User: The target is a DUF6841 domain-containing protein from an unclassified Pseudonocardia.

Target sequence: MGSSTASTPVGEIERSVLATYATYLADFQRFDPDATAGHFVAPLCRVSKGDPGTFATDTEIRAWLAATWEGMAARRYGGASTTSRTVTVLDPRTVLLRARGTRHDLSGAPLEDFDVLYLLVRTDDRDPWRIAVVTSVDPAGVT

Starting minibinder: MKAKIKAERMPDGKGIKLILILDGEEEVVAFINFPKPPKDKKDKKEYKKKVKKVQKFLKKHYKKKGIDVTFEDVDKEIDK

Co-folded model of the target and the binder:
């Protein structure tokens, strides 16, 4: 950021969303339930293959995270590469983030690809971003 | 086009992140878990092998996008 005229609010919003996402990924990859649950709004909507589910409370979100991590551990999850991030700012408090990448097993070999869309919201321009909707998408089904 | 990837140990020692440096911008592009902080030569050797598989994956991925990636001192970061 150079010596300045006023920067656009869009660029600042995008940077703050990407910073939040990096923190979220770090917390999630460590399987840290307290840190990770704090990145979500309760109620949370999660969509998988068009099937919506809701988690009304922090306790339900934590249970969902625990079940998710148990499943990843059962598949020998050992890390992830996140190689694409697309931010669409809808207004100062509402942002879509699409992230794509690959999960790796404990040996470092690829396990599966992921493509996830997040709706991030905040109540004030200085508040942290939190995820209100998370959905897995399958772009291979669209031409 | 050319880019570099550097590594940083996670603060708890239980992982490493890989950071792409492209056009003066930095972006975390991978997190790789270690079961425990690497304490001896055996652990360090094993973790370097794991990370190298991810490095090969990333190098191949970015090459398809027209980006030739080199890695800076990743083994050194694991040795810390």
């Amino acid at each position: 950021m150079g010596s300045s005229t006023a920067s656009t609010p869009v660029g600042e919003i995008e940077r703050s969303v990407l910073a939040t996402y990096a923190t979220y990924l770090a917390d999630f990859q460590r399987f840290d339930p307290d840190a990770t649950a704090g990145h979500f709004v309760a109620p949370l909507c999660r969509v998988s293959k068009g099937d919506p589910g809701t988690f009304a409370t922090d306790t339900e979100i934590r249970a969902w995270l625990a079940a998710t991590w148990e499943g990843m551990a059962a598949r020998r999850y050992g890390g992830a590469s996140t190689t694409s991030r697309t931010v669409t700012v809808l207004d100062p408090r509402t942002v879509l983030l699409r992230a794509r990448g690959t999960r790796h097993d404990l040996s470092g070999a690829p396990l599966e690809d992921f493509d996830v869309l997040y709706l991030l919201v905040r109540t004030d321009d200085r508040d942290p971003w939190r995820i209100a909707v998370v959905t897995s998408v399958d772009p291979a089904g669209v031409t | 086009m050319k880019a570099k990837i550097k590594a940083e140990r996670m603060p708890d020692g239980k992982g490493i992140k890989l950071i792409l440096i492209l056009d003066g911008e930095e972006e975390v592009v991978a997190f790789i878990n270690f079961p425990k902080p690497p304490k001896d030569k055996k652990d360090k050797k094993e973790y370097k092998k794991k990370v190298k598989k991810v490095q090969k994956f990333l190098k191949k991925h970015y090459k398809k996008k027209g980006i030739d990636v080199t890695f800076e001192d990743v083994d050194k970061e694991i040795d810390k």

Advisor: All structures and changes in binding described here are predicted, not measured.

User: The first trial puts leucine in place of the binder's Met10, a loop residue resting on the target's Ala26 and Arg30. Is this a stronger binder?

Advisor: No, it is predicted to bind about as well, so the starting design remains the reference. Leucine only grazes the target's Gln29, suggesting that methionine's contacts are dispensable.

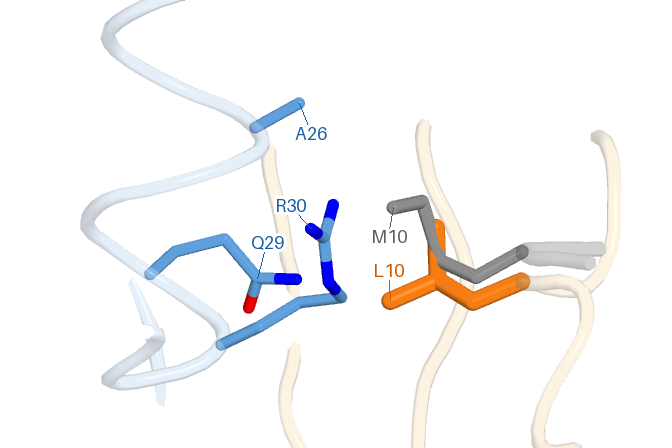
Leucine in place of Met10 near Ala26, Gln29 and Arg30, with the old side chain gray, the new one orange and target residues blue. These views use one predicted model apiece and draw its polar contacts as dashes; the text follows the consensus of the predictions, so the two can differ.

User: Glu27, in the binder's third strand, forms a salt bridge with the target's Arg85. With methionine there, is the complex more or less stable?

Advisor: Much less stable, in the prediction, and no reliable pose emerges. Uncharged methionine cannot form the salt bridge, which probably anchors this strand.

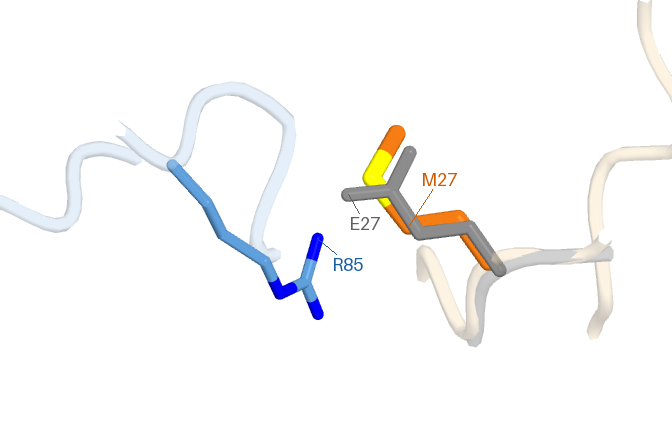
Methionine in place of Glu27, overlaid on the reference pose by the target's Arg85.

User: In the binder's first helix, Lys50 hydrogen-bonds to the backbone of the target's Gly78 and Leu106, touching both and Ser107. Phe57 lies against the target's Thr102, His104 and Pro110. Would arginine in place of Lys50, plus asparagine in place of Phe57, hold on more firmly?

Advisor: No, less firmly, as modelled. Arginine keeps the target's Leu106 and Ser107 but loses Gly78, while asparagine makes no lasting contact. Either mutation could be responsible.

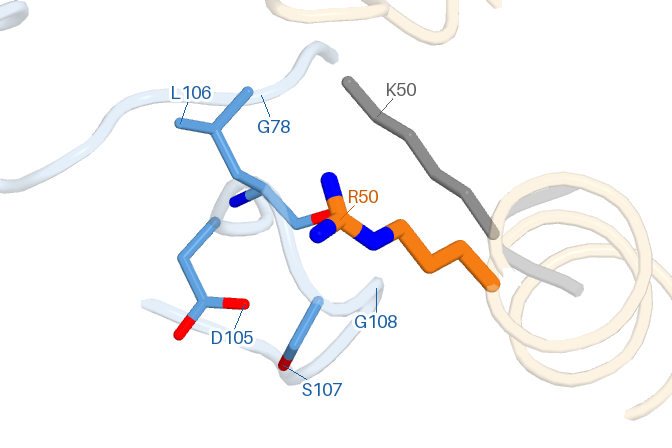
Arginine in place of Lys50, with target residues Gly78 and Asp105 through Gly108.

User: Lys53, on the same helix, hydrogen-bonds to the target's Ser107 and touches Gly108. Does asparagine there make a stronger binder?

Advisor: No, predicted binding is about the same. Asparagine bonds to Ser107's backbone and still touches Gly108, so a shorter polar residue seems sufficient.

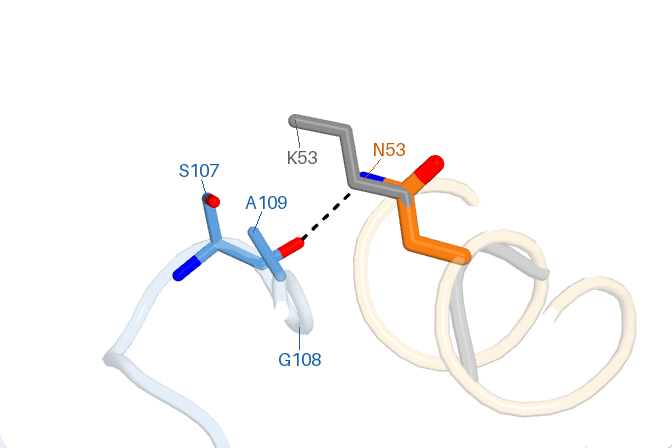
Asparagine in place of Lys53, beside the target's Ser107, Gly108 and Ala109.

User: Does phenylalanine in place of Met10, which meets the target's Ala26 and Arg30, change the complex's stability?

Advisor: It is computed to be about equally stable. The ring rests on Arg30 alone, and this loop apparently accepts various hydrophobic side chains.

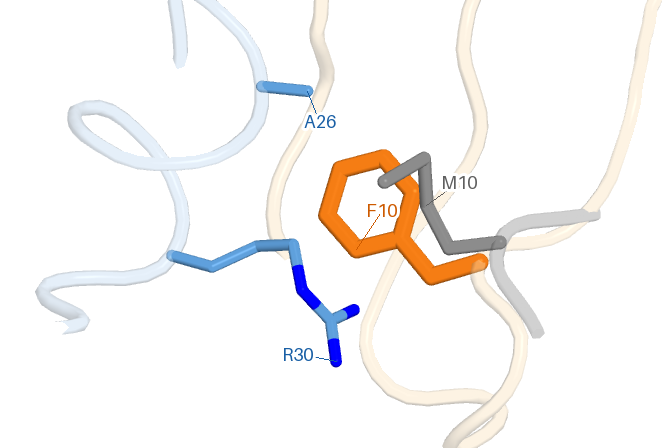
Phenylalanine in place of Met10, near the target's Ala26 and Arg30.

User: Ile32, in the third strand, skims the target's Gly78 and Gly79. Would glutamate there, with isoleucine in place of Phe57 against the target's Thr102, His104 and Pro110, tighten the hold?

Advisor: No, the predicted hold is far weaker, with no dependable pose. Adding charge to the strand or removing the ring could each explain it.

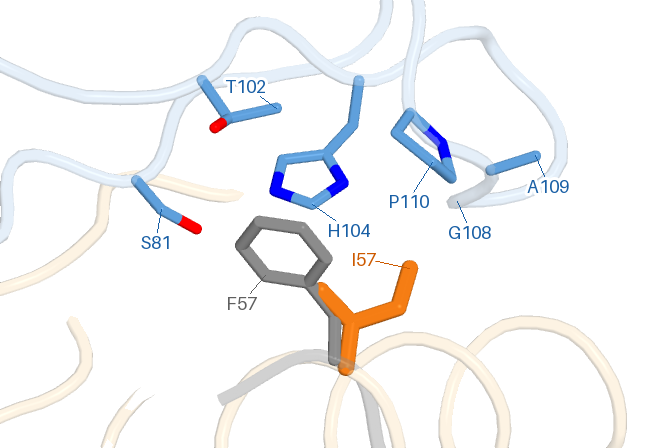
Isoleucine in place of Phe57, overlaid on the reference pose near the target's Thr102, His104 and Pro110.

User: Asn33, on that strand, touches the target's Gly78 and pairs with it backbone to backbone. Is the serine variant stronger?

Advisor: No, it is expected to bind about as well. The packing goes but the backbone hydrogen bond survives, and that is probably what matters.

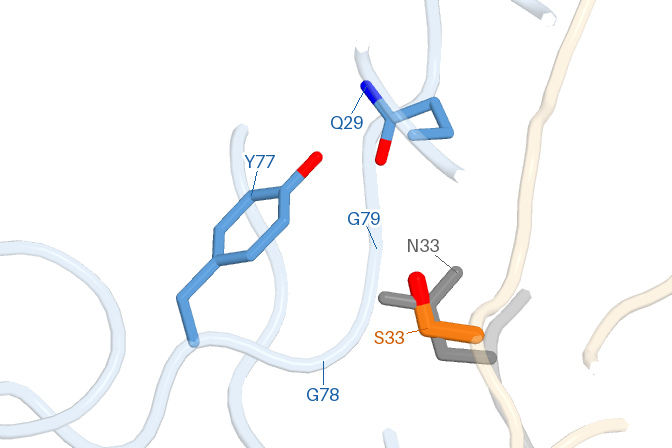
Serine in place of Asn33, near the target's Tyr77, Gly78 and Gly79.

User: With only serine in place of Phe57, which covers the target's Thr102, His104 and Pro110, is the complex more or less stable?

Advisor: Far less stable, by prediction. Serine makes no persistent contact, and the binder's Val54 loses the target's Gly108. This patch likely needs a broad side chain to cover it.

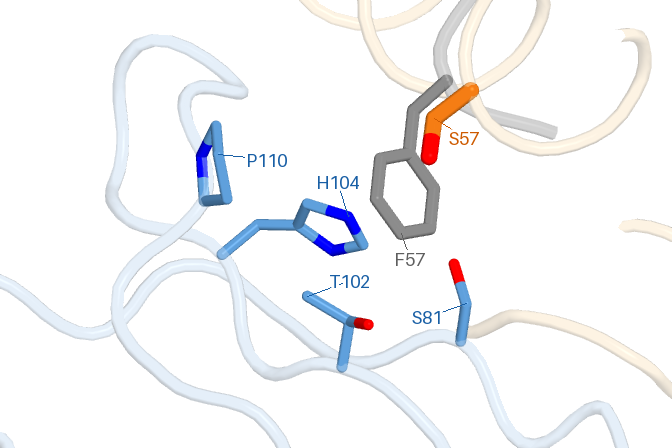
Serine in place of Phe57, with the target's Ser81, Thr102, His104 and Pro110.

User: Lys50 meets the target's Gly78, Leu106 and Ser107, and Val54, a helical turn along, meets His104 and Gly108. Would glutamine in place of Lys50 and glutamate in place of Val54 grip more firmly?

Advisor: No, far less firmly in the model, which finds no convincing pose. Burying a charge where valine sits may be costly, though this trial cannot separate the mutations.

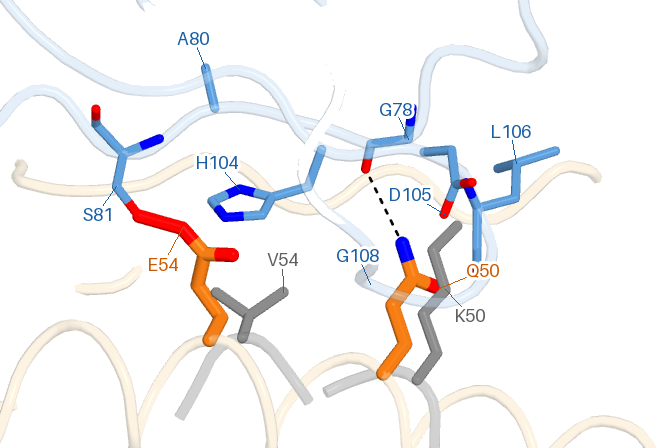
Glutamine in place of Lys50 and glutamate in place of Val54, near the target's Gly78, His104, Leu106 and Gly108.

User: Next comes threonine in place of Ile32, beside the target's Gly78 and Gly79, with methionine in place of Phe57, on Thr102, His104 and Pro110. Is that stronger?

Advisor: No, it is predicted to be much weaker, and its placement is uncertain. Flexible methionine may substitute poorly for a ring, or threonine may disturb the strand.

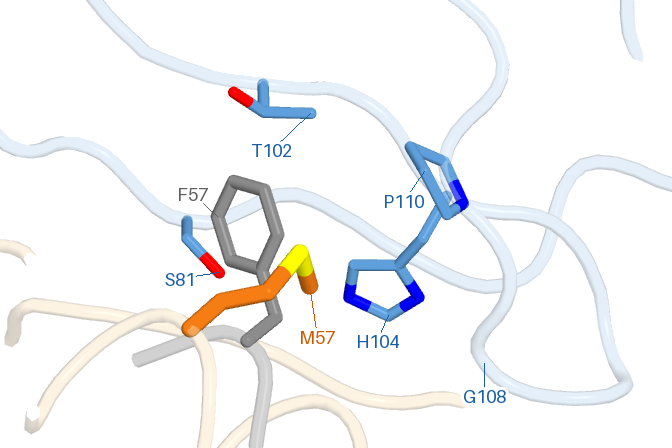
Methionine in place of Phe57, near the target's Thr102, His104 and Pro110.

User: How stable is the complex with phenylalanine in place of Lys53, the partner of the target's Ser107 and Gly108?

Advisor: Less stable, as computed. The ring lies on the target's Gly108 and Ala109 but cannot hydrogen-bond to Ser107. Since asparagine is tolerated, this spot seems to prefer polar residues.

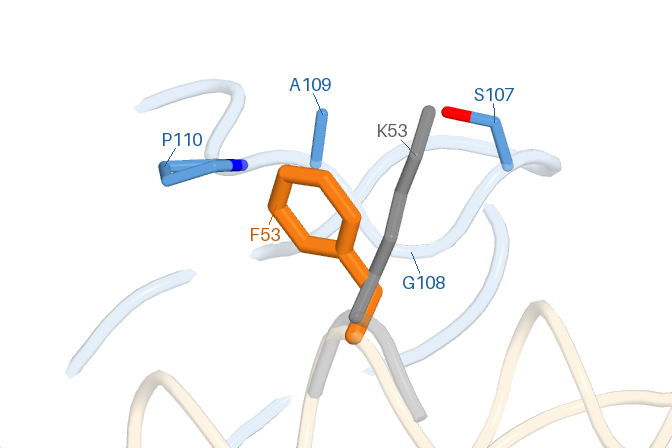
Phenylalanine in place of Lys53, beside target residues Ser107 through Pro110.

User: Would threonine in place of Ile32, by the target's Gly78 and Gly79, and glutamine in place of Phe57, over Thr102, His104 and Pro110, hold more firmly?

Advisor: No, the modelled hold is much looser, without a trustworthy pose. Losing the ring could suffice, as serine at 57 shows, so threonine's share is unknown.

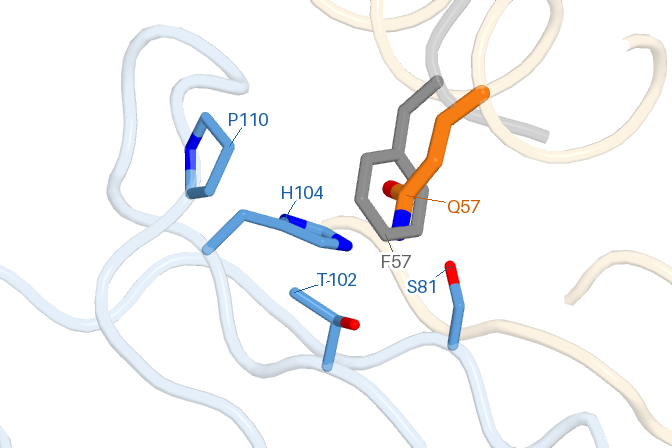
Glutamine in place of Phe57, with the target's Ser81, Thr102, His104 and Pro110.

User: The backbone of Val28, in the third strand, hydrogen-bonds to the target's Arg85. Does lysine there strengthen binding?

Advisor: No, predicted binding is far weaker, and no clear pose is found. Lysine has the same backbone, so its length or its positive charge near Arg85 is the likely problem.

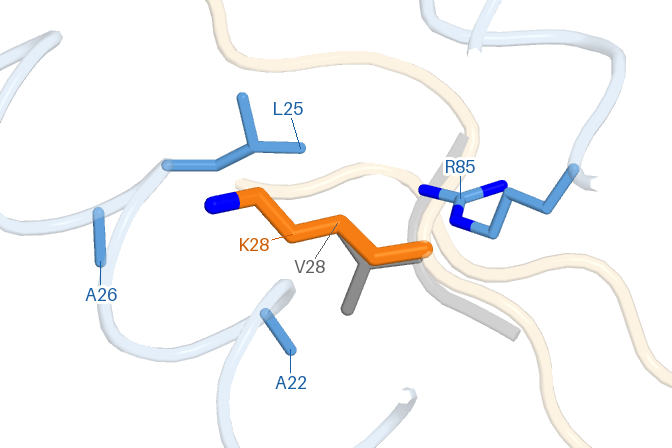
Lysine in place of Val28, overlaid on the reference pose near the target's Ala22, Leu25, Ala26 and Arg85.

User: With glutamate in place of Met10, against the target's Ala26 and Arg30, is the complex more or less stable?

Advisor: Much less stable, the prediction says. Glutamate only brushes Arg30, and the binder's Val54 loses the target's Gly108. Leucine also makes little contact without harm, so the charge may be at fault, but the contacts don't settle it.

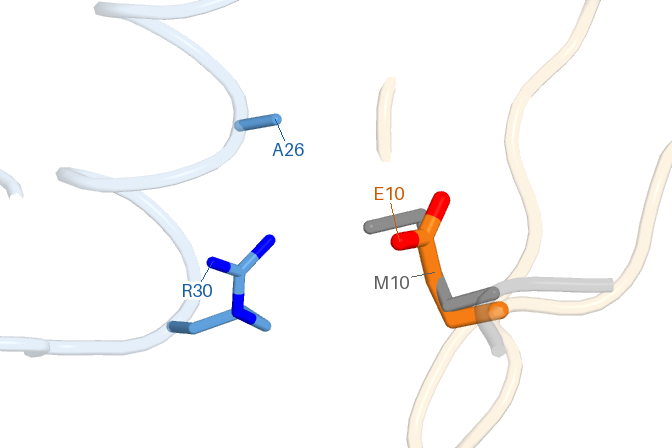
Glutamate in place of Met10, near the target's Ala26 and Arg30.

User: Asp12, in the same loop, lightly touches the target's Arg30. Would lysine there give a firmer hold?

Advisor: No, a less firm one is expected. Lysine finds no regular partner, perhaps because Arg30 repels it.

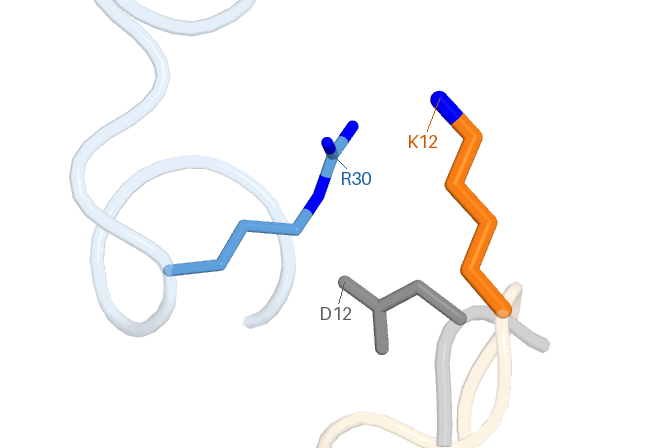
Lysine in place of Asp12, near the target's Arg30.

User: In the third strand, Ala30 touches the target's Ser81, while Phe31 sits on Leu25, Ala26 and Gln29 and pairs with Ala80's backbone. Is a variant with serine in place of Ala30 and tyrosine in place of Phe31 stronger?

Advisor: Yes, it is predicted to be stronger and becomes the reference. The old contacts remain, serine hydrogen-bonds to the target's Ser81, and tyrosine to the backbone of its Ala22. The binder's Phe57 now reaches Ser81 too. Both mutations add a hydroxyl that finds a partner, so either or both may help.

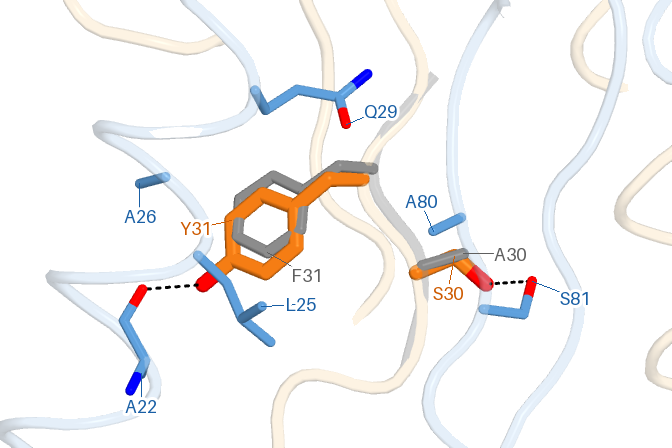
Serine in place of Ala30 and tyrosine in place of Phe31, with the target's Ala22, Leu25, Ala26, Gln29, Ala80 and Ser81.

User: In this reference, Phe57 contacts the target's Ser81, Thr102 and His104. What does histidine there do to stability?

Advisor: The modelled complex is about equally stable, so phenylalanine stays. Histidine keeps only Thr102, while the binder's His61 gains a hydrogen bond to the target's Thr83. That bond may compensate, or a flat ring may be enough.

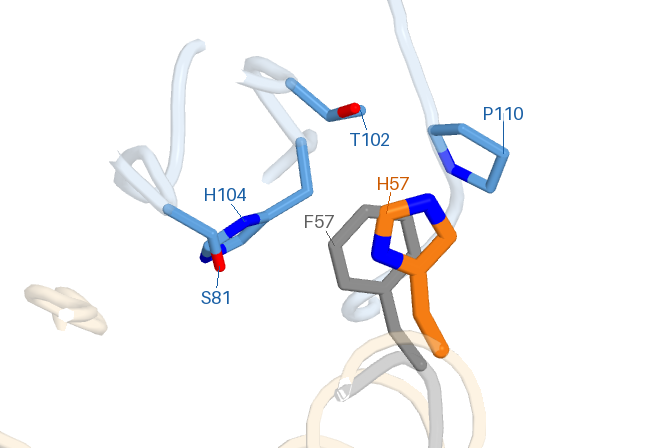
Histidine in place of Phe57, with the target's Ser81, Thr102, His104 and Pro110.

User: Would asparagine in place of Asp12, which grazes the target's Arg30, and valine in place of Ile19, a second-strand residue with no consistent target contact, hold more firmly?

Advisor: No, about as firmly in the prediction, and neither is kept. Neither makes a lasting contact, suggesting that position 12 need not be negative.

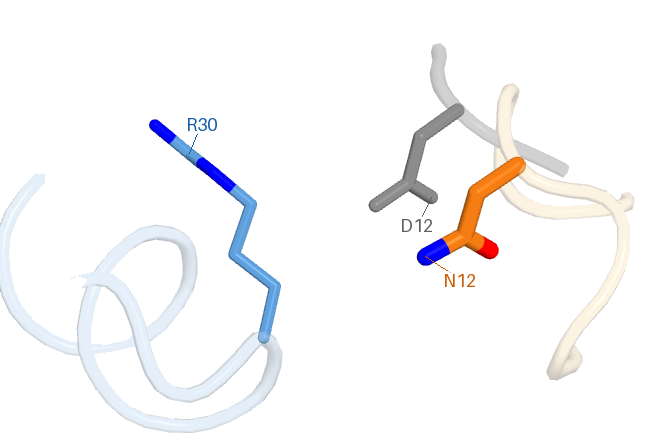
Asparagine in place of Asp12, near the target's Arg30.

User: Lys50 now hydrogen-bonds to the backbone of the target's Gly78 and touches Gly78, Leu106 and Ser107. Does glutamine alone in its place make a stronger binder?

Advisor: Yes, stronger as predicted, and it becomes the reference. Glutamine keeps Leu106 and Ser107 but loses Gly78. The binder's Pro35 gains the target's Leu106, while its Val54 loses Gly108. These contacts don't clearly explain the gain. The result does cast suspicion on glutamate at 54 in the earlier pair, though the reference has since changed.

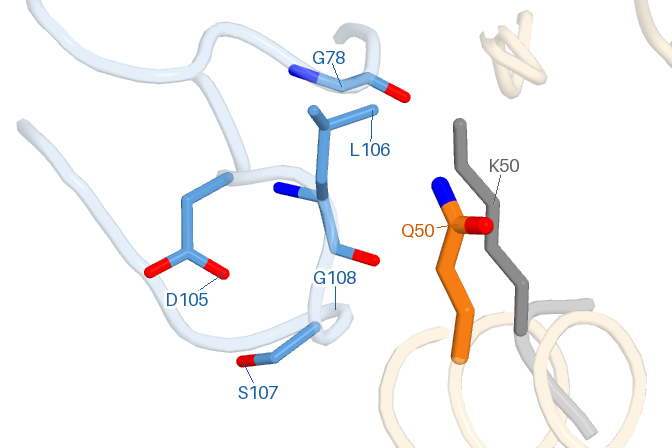
Glutamine in place of Lys50, with target residues Gly78 and Asp105 through Gly108.

User: Which design is best overall, and what does this target want?

Advisor: The best carries Ser30, Tyr31 and Gln50. It is predicted to bind far better than the start, with a confidently modelled interface.

Final sequence: MKAKIKAERMPDGKGIKLILILDGEEEVVSYINFPKPPKDKKDKKEYKKQVKKVQKFLKKHYKKKGIDVTFEDVDKEIDK

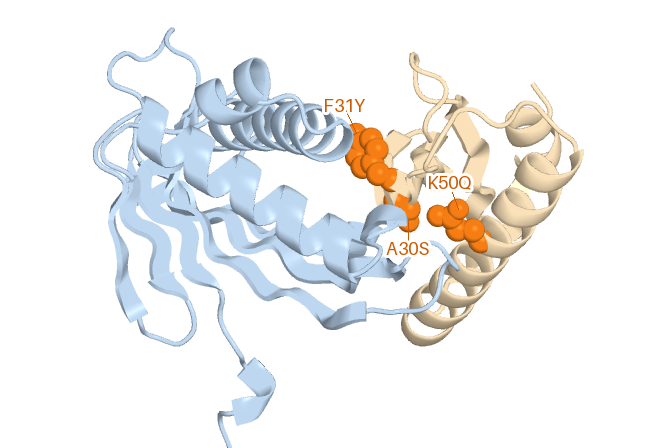
The final complex, with the target pale blue, the binder pale orange and the changed side chains as orange spheres.

The predictions favor a binder strand whose backbone at 29, 31 and 33 pairs with the target's Thr82, Ala80 and Gly78. Along it, they favor glutamate at 27 for the target's Arg85, valine at 28, and serine at 30 together with tyrosine at 31. Serine bonds to the target's Ser81 and tyrosine covers its Leu25, Ala26 and Gln29, although the bond to Ala22 is not seen in the final model.

On the binder's helix, they favor glutamine at 50 against the target's Leu106 and Ser107, a polar residue at 53, probably valine at 54 against His104, and an aromatic ring at 57 over Thr102. They argue against removing the charge at 27, and against glutamate at 10, lysine at 12 or 28, phenylalanine at 53 and serine at 57. Replacing Ile32 or putting glutamate at 54 also looks risky, though neither is tested alone.